# Side-chain preferences at an antibody interface with an Acidithiobacillus DUF4440 protein

Target, a DUF4440 domain-containing protein from Acidithiobacillus: MPSENALAIYLQELEESLLQSSVRKSERVSQLLAEGFFEFGSSGRTLSKGQIIASSHAESPVNRTATEFKVQLLAPQTALVTYRACRHGEPPVFTVRSSIWQQREGLWQMVFHQGTISTAPARA

Starting antibody Fv: VH: EVQLVQSGAEVKKPGSSVKVSCKASGYTFTRSLMHWVRQAPGQGLEWIGEIAVSRDITNYNQKFKDRATLTVDKSTSTAYMELSSLRSEDTAVYYCARAPMSPRLFLALDIWGQGTLVTVSS VL: DIQMTQSPSSVSASVGDRVTITCKASQGNRYYFAWYQQKPGKSPKLLIYAAGNLASGVPSRFSDSGSGTDFTLTISSLQPEDFATYFCQQALNNLYTFGGGTKVEIK

Predicted structure:
Amino acid sequence: MPSENALAIYLQELEESLLQSSVRKSERVSQLLAEGFFEFGSSGRTLSKGQIIASSHAESPVNRTATEFKVQLLAPQTALVTYRACRHGEPPVFTVRSSIWQQREGLWQMVFHQGTISTAPARA
Amino acid sequence: EVQLVQSGAEVKKPGSSVKVSCKASGYTFTRSLMHWVRQAPGQGLEWIGEIAVSRDITNYNQKFKDRATLTVDKSTSTAYMELSSLRSEDTAVYYCARAPMSPRLFLALDIWGQGTLVTVSS
Amino acid sequence: DIQMTQSPSSVSASVGDRVTITCKASQGNRYYFAWYQQKPGKSPKLLIYAAGNLASGVPSRFSDSGSGTDFTLTISSLQPEDFATYFCQQALNNLYTFGGGTKVEIK
């Protein structure tokens, strides 16, 4: 198992980068998602890697924030990341989110993501 | 420019404590880990521990767990290593070293401080 | 749990020689492995990390290899500035372990 402190900081930074509109419009999105990546979106849709990249590139800029990050090693090369997110706007949309990350050939990539609509706002 | 600048050499008596500082500049201090490593004269490198700066979480080599304390002051971008109950075998150069947040490099120590000689003698 | 044995402890070599340094570990993952160079009176300097990645400014005569539990650093043609002590390091099981060091000396 690698150092959990180092891994937690690293994966949280990767998750936070994927919330930024500039990153979501760049090649970084494709680099961070594994080839078999899929997502259960908060709308209830199942989305493939290709669909996520296309929608991320096409979206209008959105202000997203996240709090309450937790990183847990499930296995030496597999981590669970959870957090609360807010897509700002009128009205704001609150979600709880989870991601599974896997290390392959020394690099960590997201293999799964799920968002769930929440009625509770993120804690300060 | 990334730099780690350590406090000056110290001469200590057995049974006392020493606190070495490491001032970081040129990068985002809170998005890193700080490590402490020592080297006795003519000897190899010995890892003391690490502190995850943003989360203020420490991990120690078991050999030092009861005597070493790692802390950070985020407002001054400074890390500290305190070693108590000093003995003559604690005479060494003490280094701070950064683990940066980048792919594959976050488990390596890419920037090292200049070292602080701590001499323990009666 | 992790045992690290670095060999040789010293080597005498001439400019132009090929030098190989070995670290043997009871457990290993080449992507959690790093190599450092230390000259007398100086701090260690990162050379190689994560399976073949050279740190900034490190010349291409330095390379690493490894499989299973055996990891090597190779200097393909020793230069005058390469006389130094070399250390391996592995970050595994929440522990950073250094090898004992290899001093590369002139002749």

The site comprises the target's N-terminus, the helix that follows it, and the strands and turn from Gln103 to Trp108. Antibody residues carry H: or L: for the heavy or light chain, target residues have no prefix, and numbering is sequential along each chain. All structures and effects come from computational prediction, with nothing measured in a laboratory. Each candidate is built on and compared with the baseline, the best design so far.

## The N-terminal helix and the neighbouring turn

H:p.Phe106Val + L:p.Tyr31Lys ranks lower than the starting design. In CDR-H3, H:Phe106 lies against Ala6, Leu7, Tyr10 and Trp108, while L:Tyr31 in CDR-L1 covers Glu105 and Gly106. The candidate cannot be placed reliably. Valine is probably too small for the hydrophobic patch, although losing either ring could be responsible.

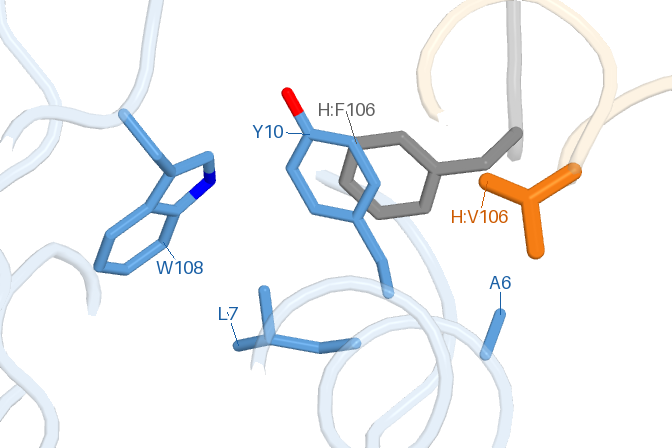
H:p.Phe106Val, with the old side chain gray, the new one orange, and target Ala6, Leu7, Tyr10 and Trp108 blue. In every panel, a dashed line is a polar contact in that particular model; only those that persist from model to model count as bonds in the text.

Predicted affinity falls with H:p.Ile57Leu + H:p.Thr58Leu + L:p.Tyr31Gln + L:p.Asn93Ile. The original CDR-H2 residues only graze Asn5, and L:Asn93 bonds to Met1 through backbone atoms that isoleucine also has. Removing the tyrosine from the turn is therefore a plausible cause, but no dependable structure confirms it.

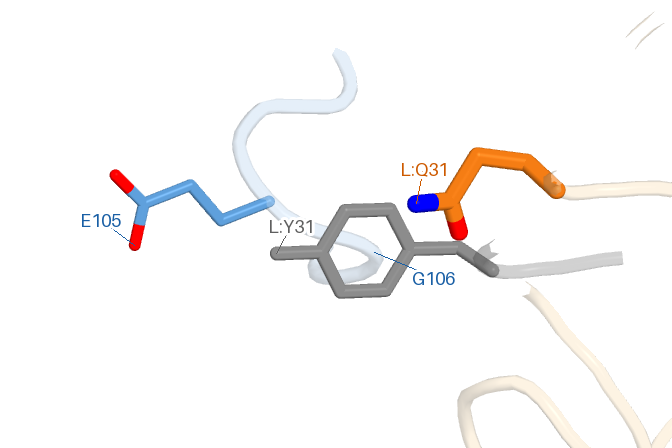
L:p.Tyr31Gln beside target Glu105 and Gly106.

H:p.Ala52Arg + L:p.Tyr96Phe is expected to be a much weaker binder. The small H:Ala52 of CDR-H2 rests against Ile9, where a long, charged arginine may not fit. In CDR-L3, the ring next to Ser3 loses its hydroxyl. The resulting arrangement is uncertain.

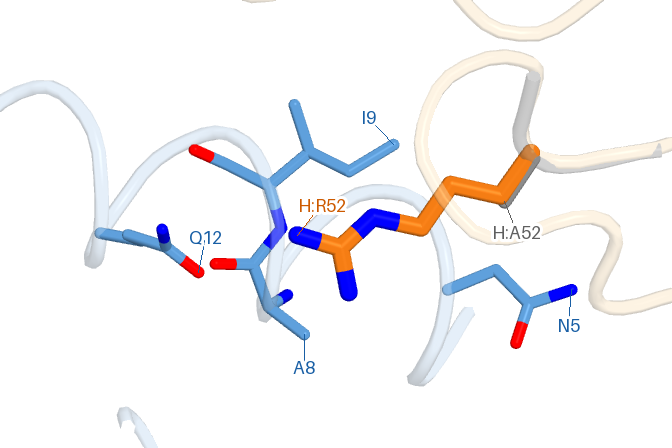
H:p.Ala52Arg, laid onto the baseline pose, with target Asn5, Ala8, Ile9 and Gln12.

H:p.Arg31Glu + H:p.Leu107Ile underperforms in silico. H:Arg31 in CDR-H1 forms a salt bridge with Glu13, whereas H:Leu107 merely brushes Pro2, Ser3 and Ala6. No convincing complex emerges, perhaps because the new glutamate turns attraction into repulsion.

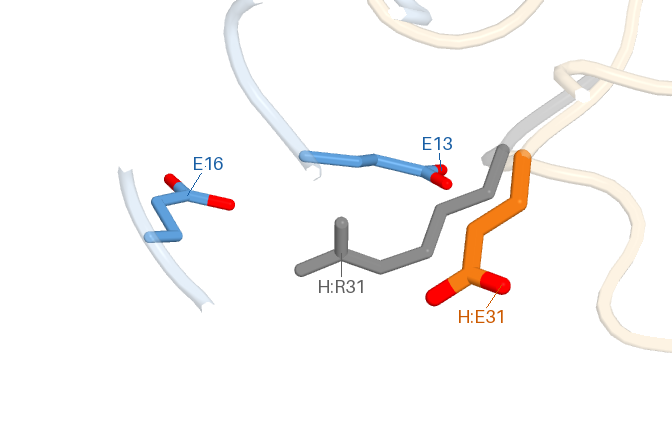
H:p.Arg31Glu, laid onto the baseline pose, near target Glu13 and Glu16.

With H:p.Leu33Phe + H:p.Glu50Asn, predicted affinity rises sharply, and this candidate becomes the baseline. H:Leu33 in CDR-H1 contacts Asn5, Ala6 and Ile9; phenylalanine keeps the nonpolar Ala6 and Ile9, which its broad ring may cover better. H:Asn50 gives up the glutamate's marginal contact with Ser3 and Asn5. Elsewhere, H:Ile57 meets Ile9, L:Leu92 meets Pro2, and L:Asn93 gains a backbone hydrogen bond to Pro2. The interface seems to settle more closely, though neither replacement can be credited alone.

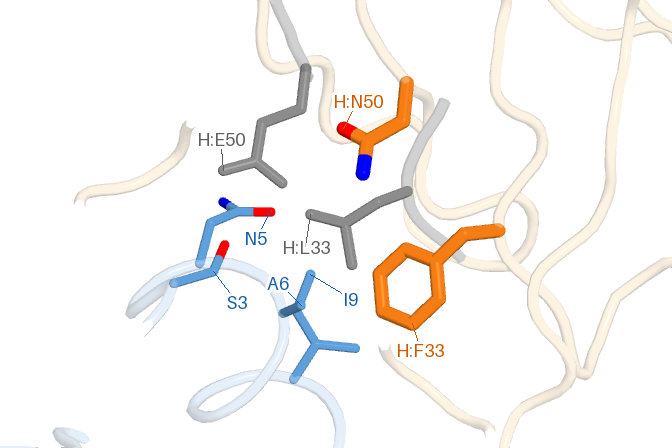
H:p.Leu33Phe + H:p.Glu50Asn with target Ser3, Asn5, Ala6 and Ile9.

## CDR-H3 and the interface rim

H:p.Pro103Phe + H:p.Leu107Phe + L:p.Arg30Lys + L:p.Tyr31Asp is predicted to be severely damaging, and its placement is unresolved. In the baseline, H:Pro103 skims Tyr10 and Leu107, H:Leu107 skims Ser3 and Ala6, and L:Arg30 has no consistent partner. The new rings may crowd CDR-H3. Meanwhile, aspartate replaces the tyrosine covering Gln103, Glu105 and Gly106, and could repel Glu105.

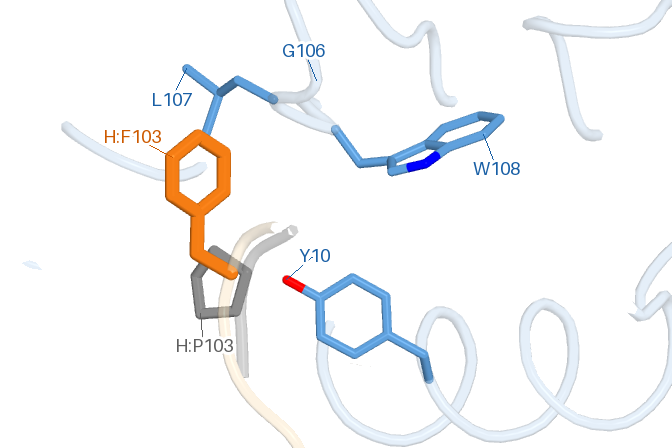
H:p.Pro103Phe with target Tyr10, Gly106, Leu107 and Trp108.

H:p.Asn59Arg + L:p.Leu92Lys ranks far lower. Arginine turns a glancing CDR-H2 contact with Asn5 into a fuller one, and L:Asn94 also gains packing there. However, lysine abandons the leucine's hold on Met1 and Pro2. Pro2 also loses L:Tyr32 and its bond to L:Asn93, and the H:Arg31 salt bridge disappears. A charged side chain seems poorly suited to these nonpolar terminal residues.

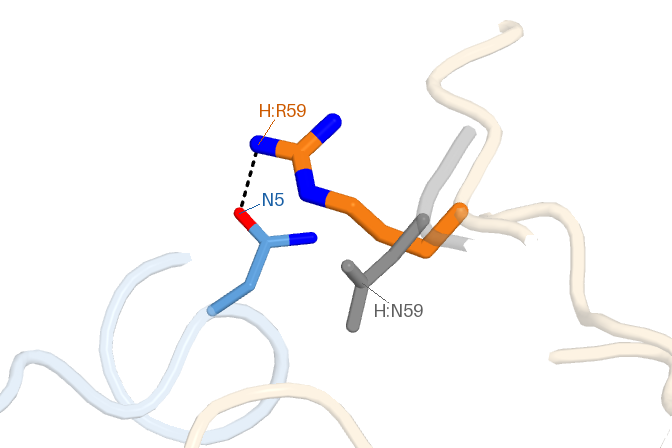
H:p.Asn59Arg beside target Asn5.

H:p.Ser54Gly + H:p.Pro103Gln outperforms the baseline in silico and is carried forward. Where proline only approaches the target, H:Gln103 nestles against Tyr10, Leu107 and Trp108. Its backbone hydrogen-bonds to Tyr10, and its side-chain amide to the backbone of Trp108. This probably explains the gain, although glycine, which drops a faint Glu13 contact, might help by relaxing CDR-H2.

H:Asn59 also gains contact with Glu4, and L:Asn94 with Asn5, while L:Tyr32 leaves Pro2 and L:Leu92 leaves Met1. The H:Arg31 salt bridge is lost here too, suggesting that it is dispensable.

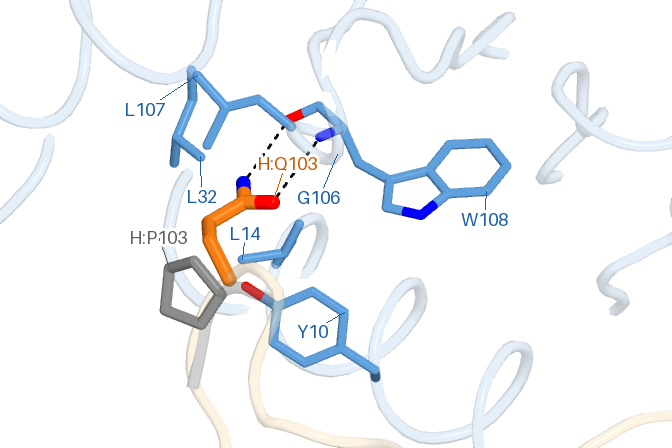
H:p.Pro103Gln among target Tyr10, Leu14, Leu32, Leu107 and Trp108.

## Acidic and nonpolar surfaces of the helix

Predicted affinity falls steeply for H:p.Arg55Glu + L:p.Tyr31His, which has no trustworthy modelled orientation. In the baseline, H:Arg55 of CDR-H2 lies along Gln12 and forms salt bridges with Glu13 and Glu16, so a glutamate would probably be repelled. Histidine also offers a smaller ring than the tyrosine spanning Gln77, Gln103, Glu105 and Gly106.

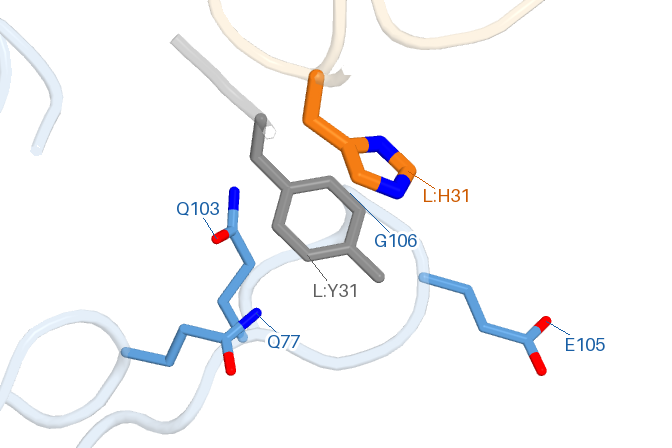
L:p.Tyr31His with target Gln77, Gln103, Glu105 and Gly106.

H:p.Phe33Trp + H:p.Arg55Gln + H:p.Thr58Tyr + H:p.Gln103Phe greatly underperforms in silico. It enlarges the ring over Ala6 and Ile9, removes the charge facing Glu13 and Glu16, adds bulk near Glu4, and discards the amide bonded to Trp108. Any of these could contribute, and the new contacts are too uncertain to interpret.

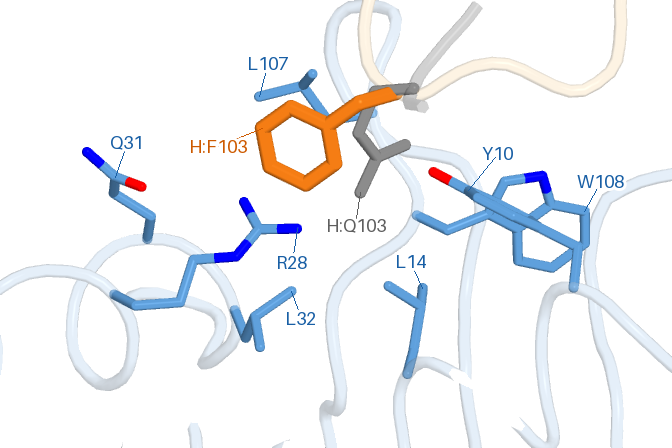
H:p.Gln103Phe among target Tyr10, Leu14, Leu32, Leu107 and Trp108.

A much weaker binder is expected from H:p.Phe33Gln + L:p.Asn29Leu. L:Asn29 of CDR-L1 has only slight contact with Pro76, so the likelier cause is the polar amide replacing a ring against Ala6 and Ile9. No reliable complex is available to check this inference.

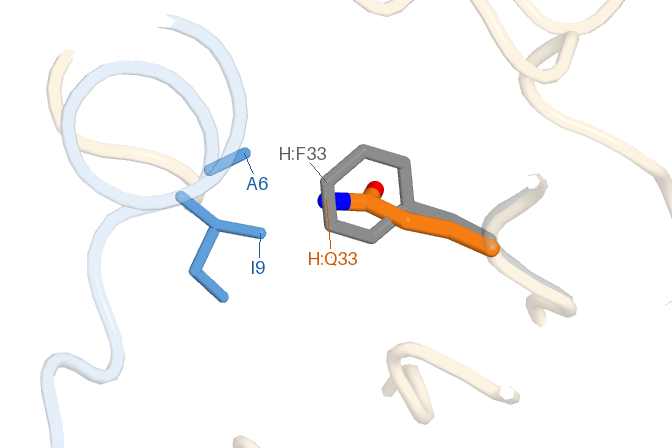
H:p.Phe33Gln, laid onto the baseline pose, beside target Ala6 and Ile9.

H:p.Met101Arg + L:p.Asn29Thr ranks lower. H:Met101 in CDR-H3 lies across Tyr10 and Glu13; arginine adds a salt bridge to Glu13 but loses Tyr10. Threonine, like asparagine, hardly reaches Pro76. Among other shifts, H:Arg55 transfers its packing from Gln12 to Glu13, and L:Leu92 regains Met1. The extra charge pair apparently fails to repay the lost nonpolar contact.

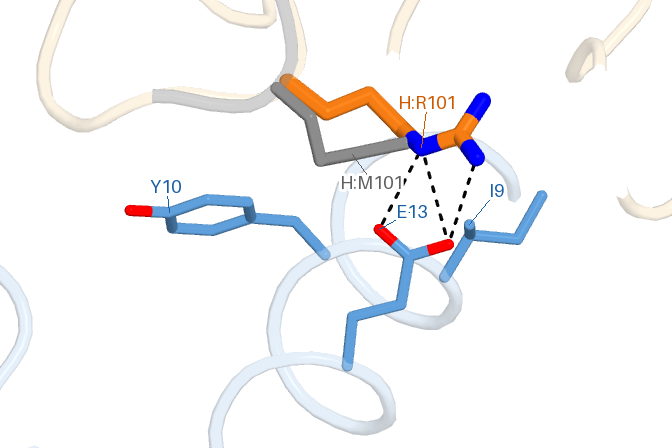
H:p.Met101Arg with target Ile9, Tyr10 and Glu13.

## Light-chain loops and their heavy-chain neighbours

H:p.Phe33Ile + L:p.Tyr31Trp + L:p.Tyr32Phe + L:p.Tyr96Asn is predicted to be highly damaging. Isoleucine changes the shape facing Ala6 and Ile9, and tryptophan adds bulk at the turn. Phenylalanine lacks the hydroxyl through which L:Tyr32 bonds to the Pro76 backbone, and asparagine removes a ring just within reach of Ala6. The candidate finds no well-defined position, and these possible causes cannot be separated.

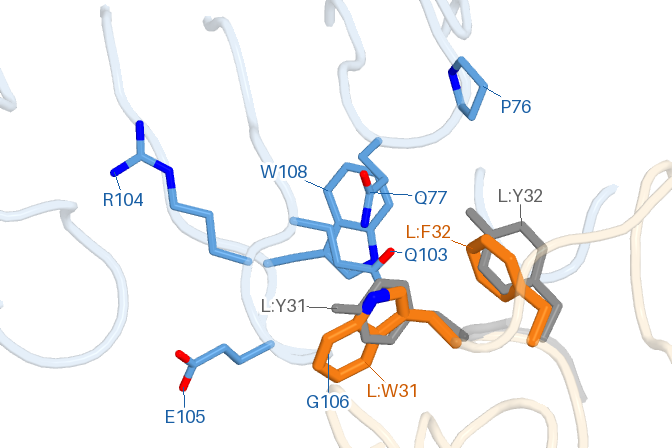
L:p.Tyr31Trp + L:p.Tyr32Phe, laid onto the baseline pose, with target Pro76, Gln77, Gln103, Glu105 and Gly106.

H:p.Arg31Lys + H:p.Asn50Glu + H:p.Asn59His + H:p.Ser102Glu is expected to be a stronger binder and becomes the baseline. H:His59 rests on Asn5, whereas the asparagine contacts Glu4. The restored H:Glu50 lightly touches Asn5 and Ala6, suggesting that asparagine is not required there. H:Lys31 stays disengaged and H:Glu102 only grazes Tyr10, like their predecessors. L:Tyr32 regains Pro2 and both contacts and hydrogen-bonds to Gln103, which L:Tyr31 releases. The benefit may thus be partly indirect, and cannot be assigned to one replacement.

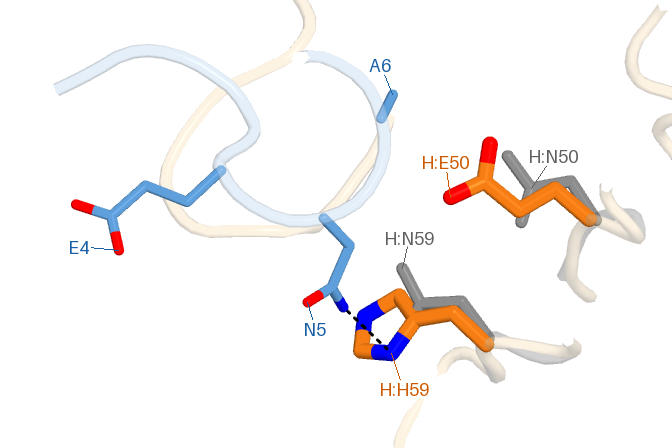
H:p.Asn59His + H:p.Asn50Glu with target Glu4, Asn5 and Ala6.

For H:p.Gln103Leu + L:p.Tyr31His, predicted affinity falls sharply. Leucine retains the backbone bond to Tyr10 and contact with Leu107, but loses the Trp108 hydrogen bond and the packing against Tyr10 and Trp108. Histidine touches Gln77 instead of Glu105 and Gly106, and L:Tyr32 loses its packing against Gln103. Both replacements plausibly loosen the hold around the turn.

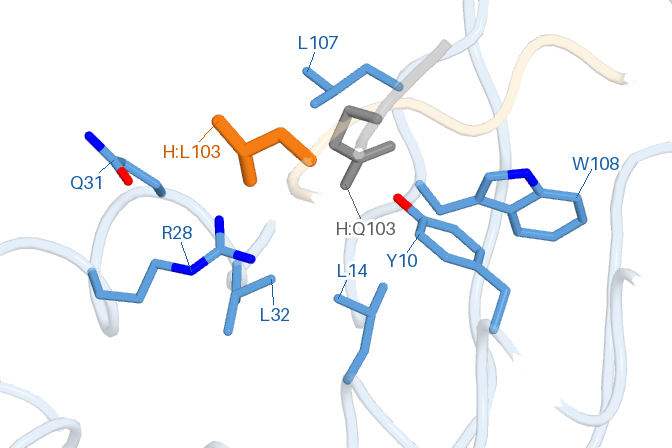
H:p.Gln103Leu among target Tyr10, Leu14, Leu32, Leu107 and Trp108.

H:p.Phe106Val + L:p.Asn94Met underperforms in silico. Valine keeps Tyr10 but no longer reaches Leu7 or Trp108. In CDR-L3, methionine stays against Asn5 without the asparagine's hydrogen bonds to the Glu4 and Asn5 backbone. L:Tyr32 also trades Pro2 and Gln103 for Leu7. Reduced hydrophobic coverage and lost hydrogen bonds may both contribute.

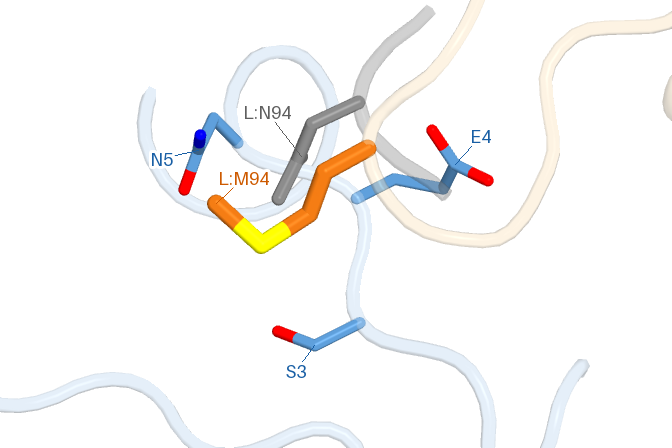
L:p.Asn94Met beside target Ser3, Glu4 and Asn5.

## The interface as a whole

The best design ranks far higher than the start and differs from it by H:p.Arg31Lys + H:p.Leu33Phe + H:p.Ser54Gly + H:p.Asn59His + H:p.Ser102Glu + H:p.Pro103Gln. Its light chain is unchanged.

Its sequence: VH: EVQLVQSGAEVKKPGSSVKVSCKASGYTFTKSFMHWVRQAPGQGLEWIGEIAVGRDITHYNQKFKDRATLTVDKSTSTAYMELSSLRSEDTAVYYCARAPMEQRLFLALDIWGQGTLVTVSS VL: DIQMTQSPSSVSASVGDRVTITCKASQGNRYYFAWYQQKPGKSPKLLIYAAGNLASGVPSRFSDSGSGTDFTLTISSLQPEDFATYFCQQALNNLYTFGGGTKVEIK

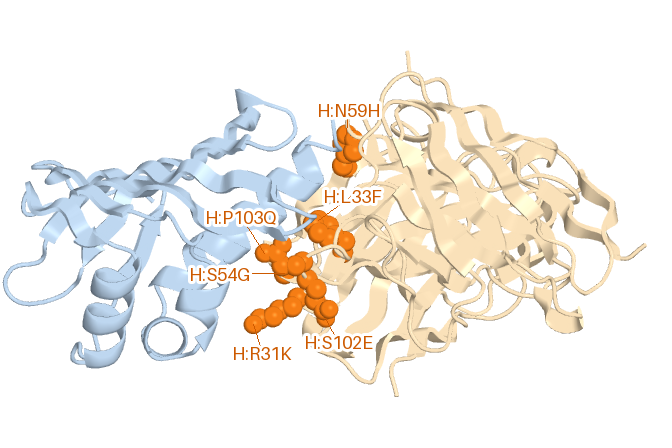
The whole final complex, with the target pale blue, the binder pale orange, and side chains that differ from the start as orange spheres.

The predictions favor nonpolar coverage of the N-terminal helix: H:Phe33 over Ala6 and Ile9, a small H:Ala52 and an aliphatic H:Ile57 beside Ile9, H:Met101 on Tyr10, and an aromatic H:Phe106 spanning Leu7, Tyr10 and Trp108. Polar groups are favored where they have specific partners. The positive H:Arg55 pairs with Glu13 and Glu16, while the amides of H:Gln103 and L:Asn94 bond to target backbone at Trp108 and at Glu4 and Asn5, respectively. Around these, H:His59 meets Asn5, L:Tyr31 covers the turn, and L:Tyr32 engages Pro2 and Gln103. CDR-L3 holds the N-terminus through the nonpolar L:Leu92 and the backbones of L:Ala91 and L:Asn93.

The predictions disfavor acidic residues facing Glu13 and Glu16, charges in place of H:Ala52, H:Met101 or L:Leu92, a small side chain in place of H:Phe106, nonpolar substitutes for the bonding amides, and the alternatives tried for H:Phe33 and L:Tyr31. Because every candidate combines replacements, these position-specific preferences remain inferences.